The target is an AraC family transcriptional regulator from Providencia, and the chain used here may be only one domain of it. Proteins of this family control genes by binding DNA. The site is built mostly from helices, with a few loop residues, and it mixes exposed aromatic side chains with polar and charged ones. The binder is a nanobody, a single antibody domain that makes contact mainly through three loops, CDR1, CDR2 and CDR3. Every effect reported here rests on how well a structure prediction model rates the modelled interface; structures and outcomes alike are computed, and nothing is measured.

Target sequence: MIADCLENSRKAQLCWKFWALVTEYCKARRDVQFYAQKLAITPFYLSKITQDFFNDPPKALIDRQVVLEIKALHDVGKLSIKQIAEQLNFEDTSYLCCYFKRKTGMTLSEFKKYRHNNSRIKIN

Starting nanobody: EVQLVESGGGLVQAGGSLRLFCAASGFTLSDYAVAWLRQAPGKRREWVALISSKGITAYADSVKDRFTISRDNAKNTVSLQMNSLKPEDTAIYFCARLGGGAPPLWGQGTQVTVSS

Computed backbone of the complex, before any changes:
């Protein structure tokens, strides 16, 4: 019983550390192997514990965090698409735009219009 | 509308206790892992506690044995019981929804101030 509680606590701590690493490194590293190596576990075990704890595979957790980072930089409104791609270590603007559309279903230009219109509605 | 709302913050003397609540509206919180984080003035946001959809918990070393995260699926809430509070626990406390096939979602935060 005590050993089982400690094992579950260790799995939860690994999941917490994984998420912390994703928030720190997702701007530069999006591959699951990088994170598994940082945690000193196999990618298979990382996949098992993130599925158990988060009900998600680790790549999905990484990608959703990357999408949040893209949205955050875009919402600031002071960066061009080229500058966002550079800050987030995308190969080029085409790859960033394709990635964003694949993950969200809309272009960055459409996302900007959507956010602007919703901000006016909410403010007024 | 999908949102998380924190409550229960306030001013408390060192050594005291406070209970924070994270209430979800527009979705079922029981499907997700939930985290508490905090941000003190001039500092980076740091992780405090985490609970899985199955009730498995983890804590930052600085709060271990003083803080307890729990979920009440019937009320669609997660709470953070904070005991033996110290001035260094002073921060804005946020809850976040994680995993479950959905984007992360953050609350607006609730202020906790611990006076000496």
């Amino acid at each position: 019983m005590i050993a089982d509680c400690l094992e579950n606590s260790r799995k939860a701590q690994l999941c917490w550390k994984f998420w912390a690493l994703v928030t720190e490194y997702c701007k530069a590293r999006r591959d699951v192997q990088f994170y598994a190596q940082k945690l000193a576990i196999t990618p298979f075990y990382l996949s098992k514990i993130t599925q158990d704890f988060f009900n998600d595979p680790p790549k999905a957790l990484i990608d959703r965090q990357v999408v949040l980072e893209i949205k955050a930089l875009h919402d600031v409104g002071k960066l061009s698409i080229k500058q966002i791609a550079e800050q987030l270590n995308f190969e080029d603007t085409s790859y960033l735009c394709c990635y964003f559309k694949r993950k969200t279903g809309m272009t960055l230009s459409e996302f900007k219009k959507y956010r602007h219109n919703n901000s006016r509605i909410k403010i007024n | 509308e999908v949102q998380l709302v924190e409550s229960g913050g306030g001013l408390v003397q060192a050594g005291g206790s406070l209970r924070l609540f994270c209430a979800a509206s527009g979705f079922t919180l029981s499907d997700y892992a939930v985290a508490w984080l905090r941000q003190a003035p001039g500092k980076r946001r740091e992780w405090v506690a985490l609970i899985s959809s199955k009730g498995i918990t983890a804590y930052a070393d600085s709060v271990k044995d003083r803080f307890t995260i729990s979920r009440d699926n019937a009320k669609n809430t997660v709470s953070l019981q904070m005991n033996s509070l110290k001035p260094e626990d002073t921060a804005i406390y946020f809850c976040a929804r994680l995993g479950g096939g959905a984007p992360p979602l953050w609350g607006q935060g609730t202020q906790v101030t611990v006076s000496s």

Residues are numbered sequentially along each chain, not by an antibody scheme. On the target, W16, W19, F53 and F54 form the aromatic part of the site, with A12, A20, L68 and A72 adding smaller nonpolar surface. D52, R64, E69 and R120 bring charge, and Q13, N55 and Q65 bring polarity. In the starting model, the binder's A33, L50, S52 and L98 pack against the phenylalanines, W47 against W16, and P104 against W19 and L68. Each step below changes the working design, which is the best one so far.

Step 1. The starting nanobody is the working design. What happens with D31S in CDR1 and L50V and T57A in CDR2, all made together?

Result. The trio is predicted to improve binding, and it becomes the working design. The binder's D31 only grazes the target's N55, whereas S31 forms a backbone hydrogen bond to it. V50 keeps L50's packing on F53 and adds W16. A57 lies lightly against A12, where T57 has no steady contact. One contact goes: the binder's I56 no longer packs on F53. Small, uncharged side chains probably suit this surface, but the three effects cannot be separated.

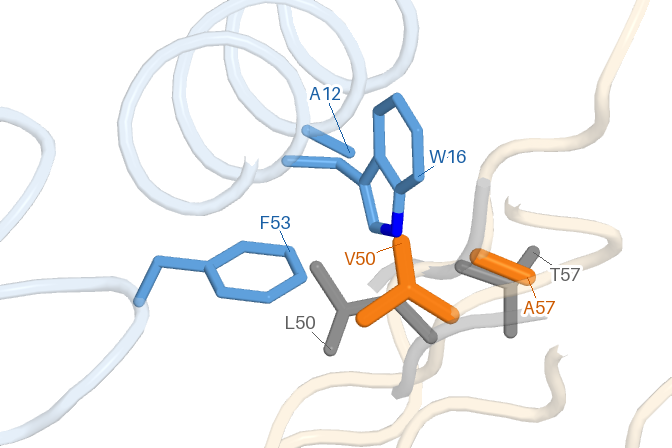
L50V and T57A in close-up, with the target's A12, W16 and F53; the old side chains are gray, the new ones orange and the target's residues blue. Throughout, dashed lines are the polar contacts of just the one model drawn; only those that persist from model to model count as bonds in the text.

Step 2. P104 sits near the end of CDR3. What does the single replacement P104T do?

Result. It is predicted to impair binding severely, so P104 stays. In the working design this proline packs on the target's L68. With T104, the model offers no placement that can be trusted. A likely reason is that threonine, being more polar, is a poorer partner for a leucine.

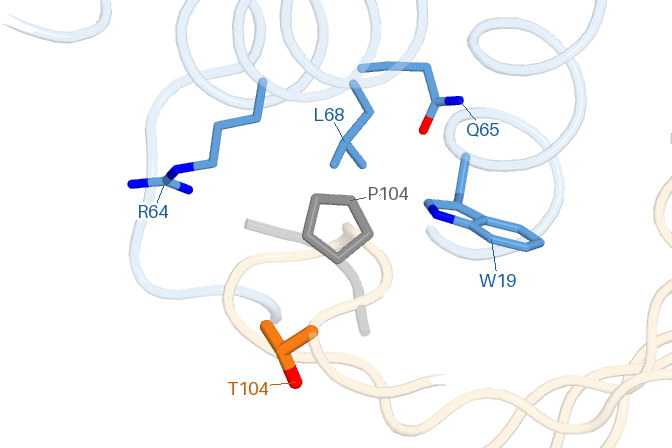
P104T in close-up, with the target's W19, R64, Q65 and L68.

Step 3. Two larger aromatic side chains enter CDR2 and a methyl group enters CDR3: A58H, Y59W and G101A. How does the combination fare?

Result. Binding is predicted to be impaired, again by a large margin, and the working design is unchanged. Before the change, the binder's A58 packs on the target's A12 and Q13, Y59 lightly meets Q13, and G101 gives a backbone hydrogen bond to D56. None of these can be traced reliably afterwards. All three replacements add bulk, which the interface may not accommodate, though nothing here shows which one matters most.

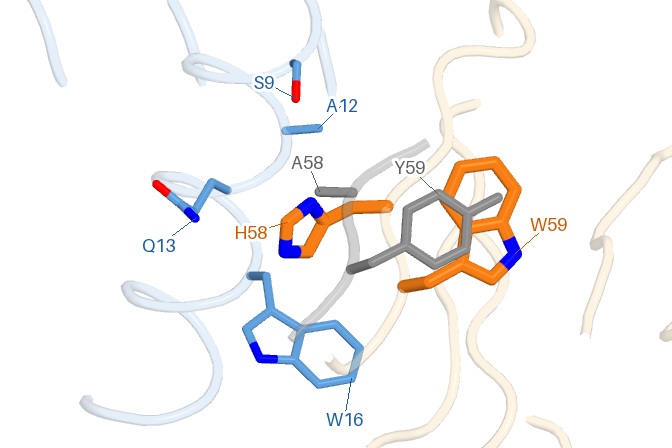
A58H and Y59W in close-up, with the target's S9, A12, Q13 and W16.

Step 4. L98 lies in CDR3. What follows from L98G, which removes the side chain altogether?

Result. This replacement is predicted to improve binding, and G98 is carried forward. The binder's L98 packs on the target's W19 and F54, while G98 merely brushes them. In exchange, the binder's A35 and W47 now pack on W19, and W47 also reaches A20, giving up Q13. Perhaps removing the leucine's bulk lets W47 and A35 share the tryptophan.

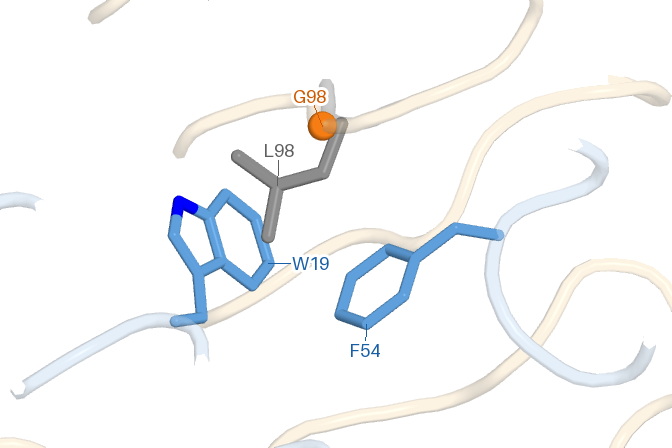
L98G in close-up, with the target's W19 and F54.

Step 5. A35, in CDR1, now touches W19. Does a longer nonpolar side chain, A35M, change the outcome?

Result. It does: A35M is predicted to impair binding by a wide margin, and A35 is kept. M35 still packs on the target's W19, but the binder's W47 loses W19, A20 and T23. The larger methionine probably crowds out the tryptophan.

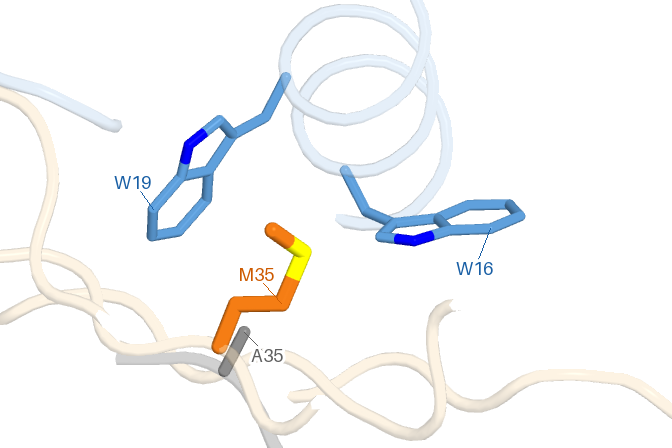
A35M in close-up, with the target's W16 and W19.

Step 6. Three neighbors in CDR2 change at once: S53T, K54F and I56L. What becomes of the interface?

Result. The set is predicted to impair binding heavily, and it is dropped. In the working design, the binder's S53 hydrogen-bonds to the target's N55, I56 packs on N8, and K54 both forms a salt bridge with D52 and hydrogen-bonds to that residue's backbone. The new side chains have no dependable position. Phenylalanine cannot replace lysine's charge opposite D52, which may contribute, but the shares of S53T and I56L remain unknown.

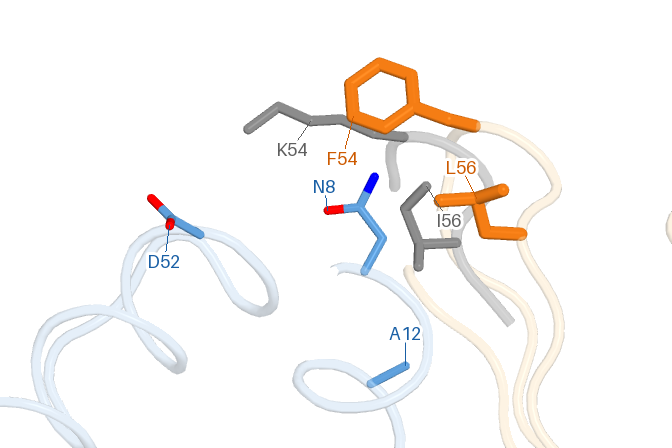
K54F and I56L in close-up, with the target's N8, A12 and D52.

Step 7. I51F in CDR2 is joined by G100A and P104E in CDR3. What is the combined effect?

Result. Binding is predicted to be much impaired, and the working design stands. The binder's I51 only skims the target's F53, but G100 makes backbone hydrogen bonds to F54 and D56, and P104 packs on R64, Q65 and L68. The model is unsure where any of the replacements would sit. As with P104T, a nonpolar side chain gives way to a polar one beside L68, a plausible part of the cause, though not one this trio can isolate.

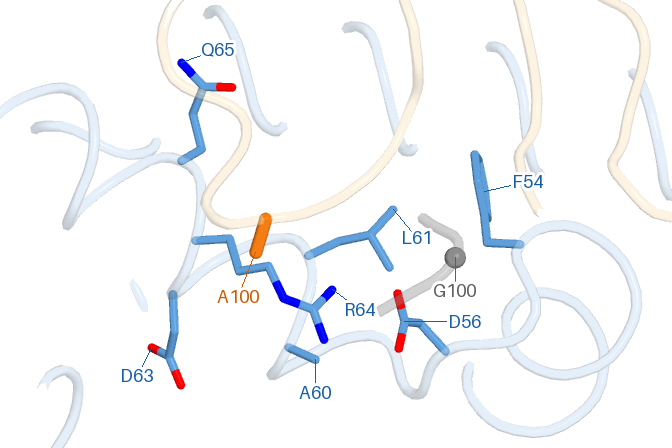
G100A in close-up, laid onto the earlier design's pose, with the target's F54, D56, A60, L61, D63, R64 and Q65.

Step 8. Two adjacent CDR3 residues are replaced: R97D, which reverses a charge, and G98S, which adds a small polar side chain. How does the pair perform?

Result. Together they are predicted to improve binding, so D97 and S98 join the working design. The binder's R97 scarcely meets the target's W19, but D97 forms a salt bridge with R120. S98 packs on F54 and gives a backbone hydrogen bond to R64, where G98 had only slight contact. The whole pose shifts: G99 and A102 gain backbone hydrogen bonds to R64 and Q65, A58 gains packing on W16, and G100 and G101 lose their hydrogen bonds to F54 and D56. Opposite charges at D97 and R120 offer a reasonable partial explanation, but the pair cannot be split.

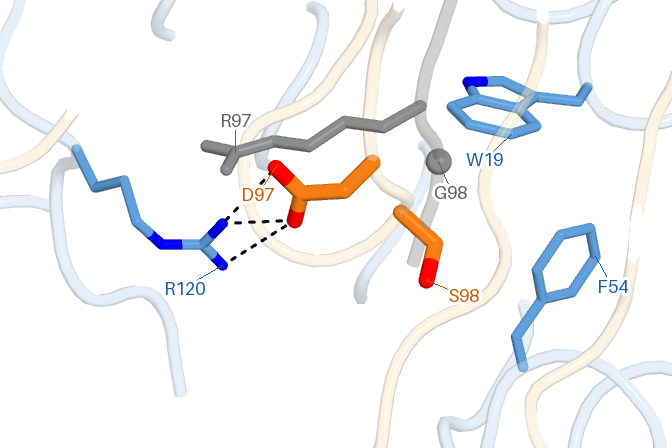
R97D and G98S in close-up, with the target's W19, F54 and R120.

Step 9. What does A33L do in CDR1, where a small nonpolar residue becomes a larger one?

Result. A33L is predicted to impair binding strongly, and A33 remains. This alanine packs on both of the target's phenylalanines, F53 and F54. Leucine is nonpolar too, so its size is the likelier problem; the model gives it no convincing position.

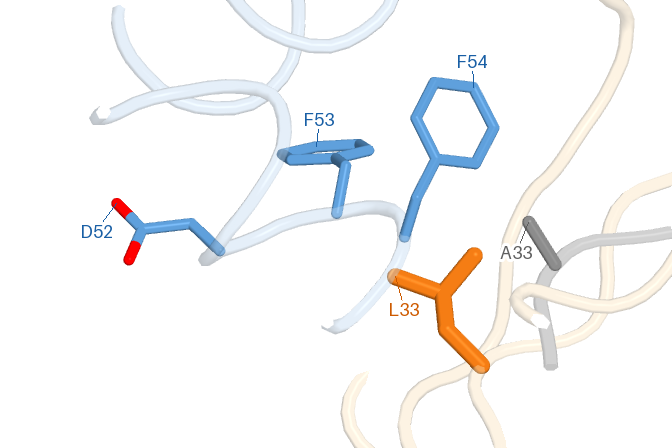
A33L in close-up, with the target's D52, F53 and F54.

Step 10. S52 sits in CDR2. How does the interface respond to the long, charged side chain of S52R?

Result. The replacement is predicted to impair binding greatly, and it is not kept. The binder's S52 packs on the target's F53, and that contact cannot be confirmed for R52. Arginine's length and charge probably fit poorly where a small serine lies against an aromatic ring.

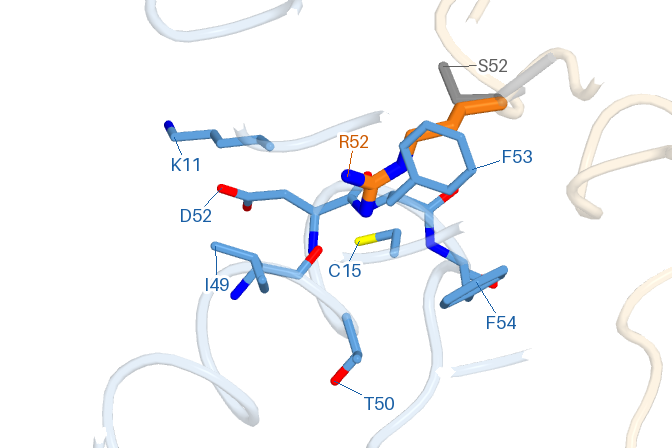
S52R in close-up, laid onto the earlier design's pose, with the target's K11, C15, I49, T50, D52, F53 and F54.

Step 11. A58E in CDR2 is paired with G99R in CDR3. What is the result of adding both charges?

Result. The pair is predicted to impair binding to a large degree, leaving the working design as it is. The binder's A58 packs on the target's A12, Q13 and W16, and G99 gives a backbone hydrogen bond to R64. Neither new residue is placed with any certainty. Both are much bulkier than what they replace, which may be the trouble, but their effects are not separated.

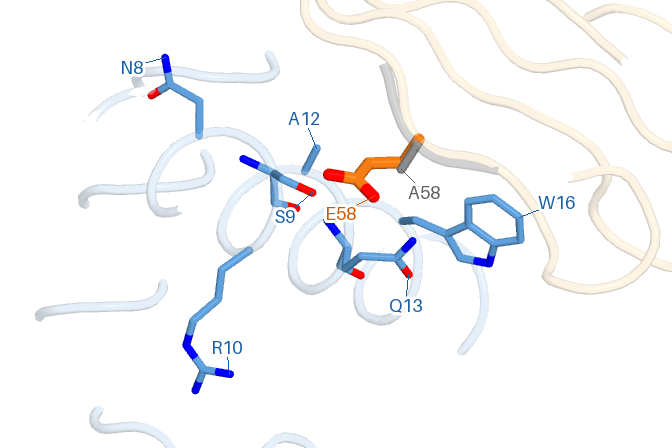
A58E in close-up, laid onto the earlier design's pose, with the target's N8, S9, R10, A12, Q13 and W16.

Step 12. S98 is changed to a somewhat larger polar residue, S98N. Does the interface accept it?

Result. Not well: S98N is predicted to impair binding, though less drastically than many replacements above, and S98 stays. N98 keeps the packing on the target's F54 and the backbone hydrogen bond to R64. It also adds packing on W19 and L61 and a side-chain hydrogen bond to F54's backbone. Meanwhile the binder's G99 loses its hydrogen bond to R64, and P104 loses L68 and E69. The larger side chain may disturb its neighbors by more than its own contacts repay.

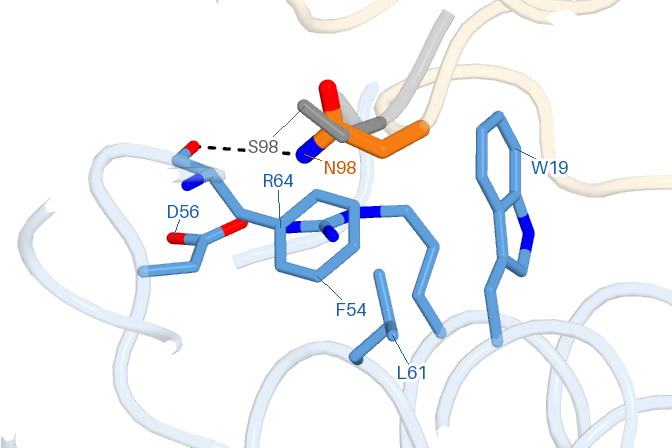
S98N in close-up, with the target's W19, F54, D56, L61 and R64.

Step 13. What if A33P in CDR1 and A58T in CDR2 are made together?

Result. This pair is predicted to impair binding badly, and both alanines are retained. The binder's A33 packs on the target's F53 and F54, and A58 on A12, Q13 and W16; the model supports no clear arrangement for P33 or T58. Both replacements are larger than alanine, as A33L was, so limited space is a fair inference, without saying which one does the harm.

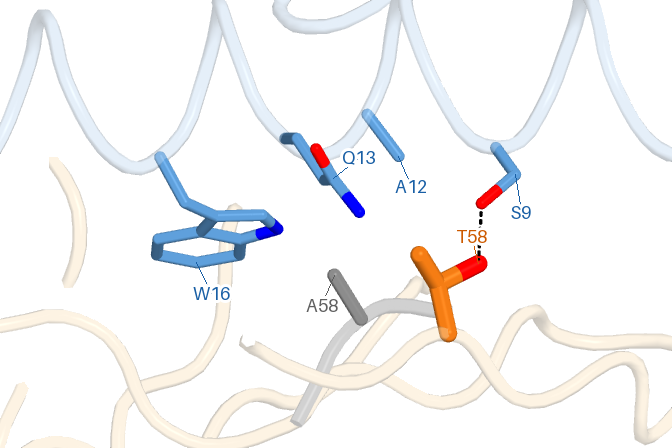
A58T in close-up, with the target's S9, A12, Q13 and W16.

Step 14. A58N is combined with G99E, which puts a negative charge in CDR3. Does this pair behave differently?

Result. No, it too is predicted to impair binding severely, and the working design holds. The contacts at stake are A58's packing on the target's A12, Q13 and W16 and G99's backbone hydrogen bond to R64. Neither N58 nor E99 settles into a credible position. A negative charge near R64 might look attractive, yet it does not rescue the pair; added bulk is again a possible cause.

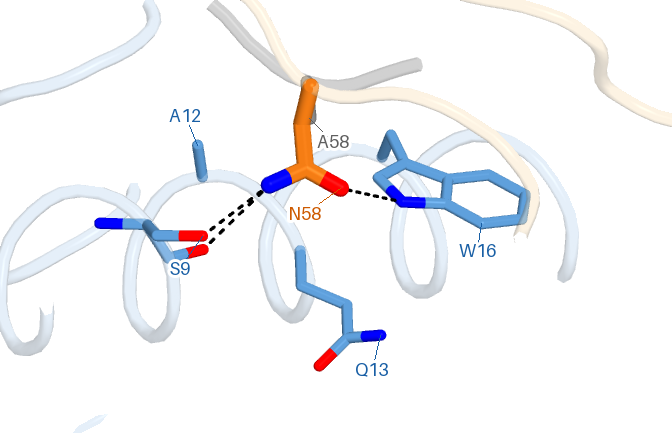
A58N in close-up, with the target's S9, A12, Q13 and W16.

Step 15. Two larger side chains enter CDR3: G100K and A102Y. What is the net effect?

Result. Predicted binding is essentially unchanged, so the pair is not adopted. The binder's Y102 packs on the target's T23 and keeps the backbone hydrogen bond to Q65. K100 stays in light contact with R64 and L68 but leaves R120. Elsewhere, W47 loses T23 and D97 loses its salt bridge with R120. Gains and losses may roughly cancel.

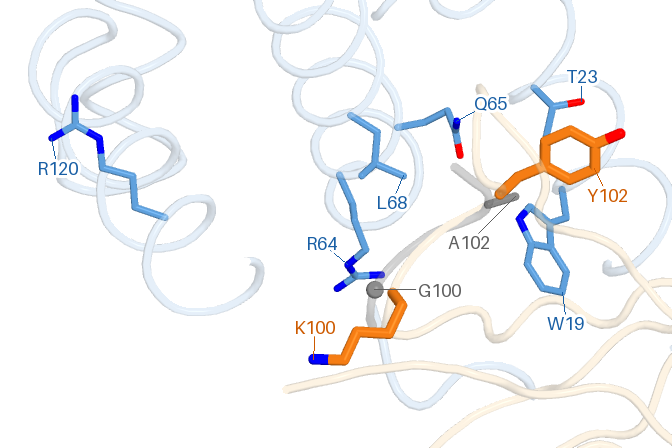
G100K and A102Y in close-up, with the target's W19, T23, R64, Q65, L68 and R120.

Step 16. L105 is at the end of CDR3. What does L105Y add?

Result. Binding is predicted to stay about the same, and L105 is kept. The leucine just meets the target's A72, whereas Y105 packs on it. The contacts do not explain why this closer packing brings no benefit.

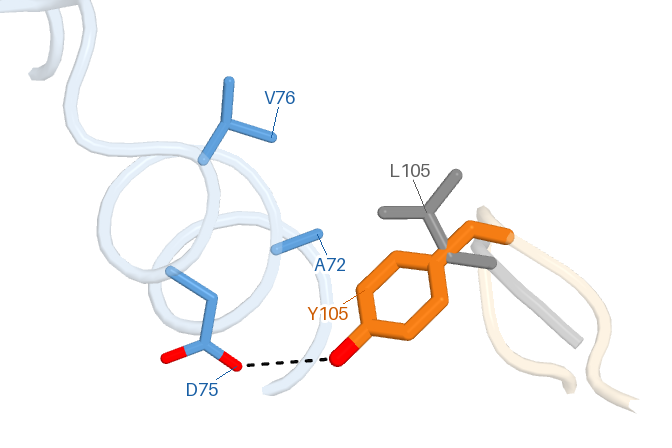
L105Y in close-up, with the target's A72, D75 and V76.

The best design overall is therefore the one reached at step 8, carrying D31S, L50V, T57A, R97D and L98S relative to the start. It is predicted to bind far better than the starting nanobody.

Final nanobody: EVQLVESGGGLVQAGGSLRLFCAASGFTLSSYAVAWLRQAPGKRREWVAVISSKGIAAYADSVKDRFTISRDNAKNTVSLQMNSLKPEDTAIYFCADSGGGAPPLWGQGTQVTVSS

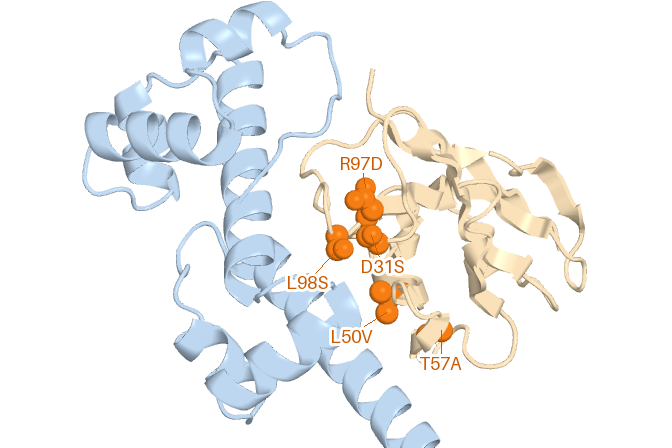
The whole final complex, with the target pale blue, the binder pale orange and the side chains that differ from the start shown as orange spheres.

What does this target want from a binder? The predictions favor small residues against its aromatic surface: A33 and S52 beside F53 and F54, A35 beside W19, and V50 against W16, W19 and F53. These leave W47 free to pack on W16, W19, A20 and T23. Larger side chains at 33, 35 and 52 are best avoided. Alanine is also favored at 58; histidine, glutamate, threonine and asparagine all accompany large predicted losses there, though always alongside other changes.

In CDR3, position 98 favors a small residue: glycine improves on leucine, serine does well together with D97, and asparagine is worse than serine. Glycine looks safest at 99, though its charged replacements were never tried alone. P104 should stay nonpolar, since threonine alone is strongly unfavorable. D97 can pair with R120, but step 15 loses that salt bridge at no clear cost, so its value is uncertain. Positions 100, 102 and 105 seem more tolerant in the final pose. In CDR2, keeping S53, K54 and I56 together is the cautious choice, preserving their links to N55, D52 and N8. The broader lesson is that an added contact helps only if the neighboring contacts survive it.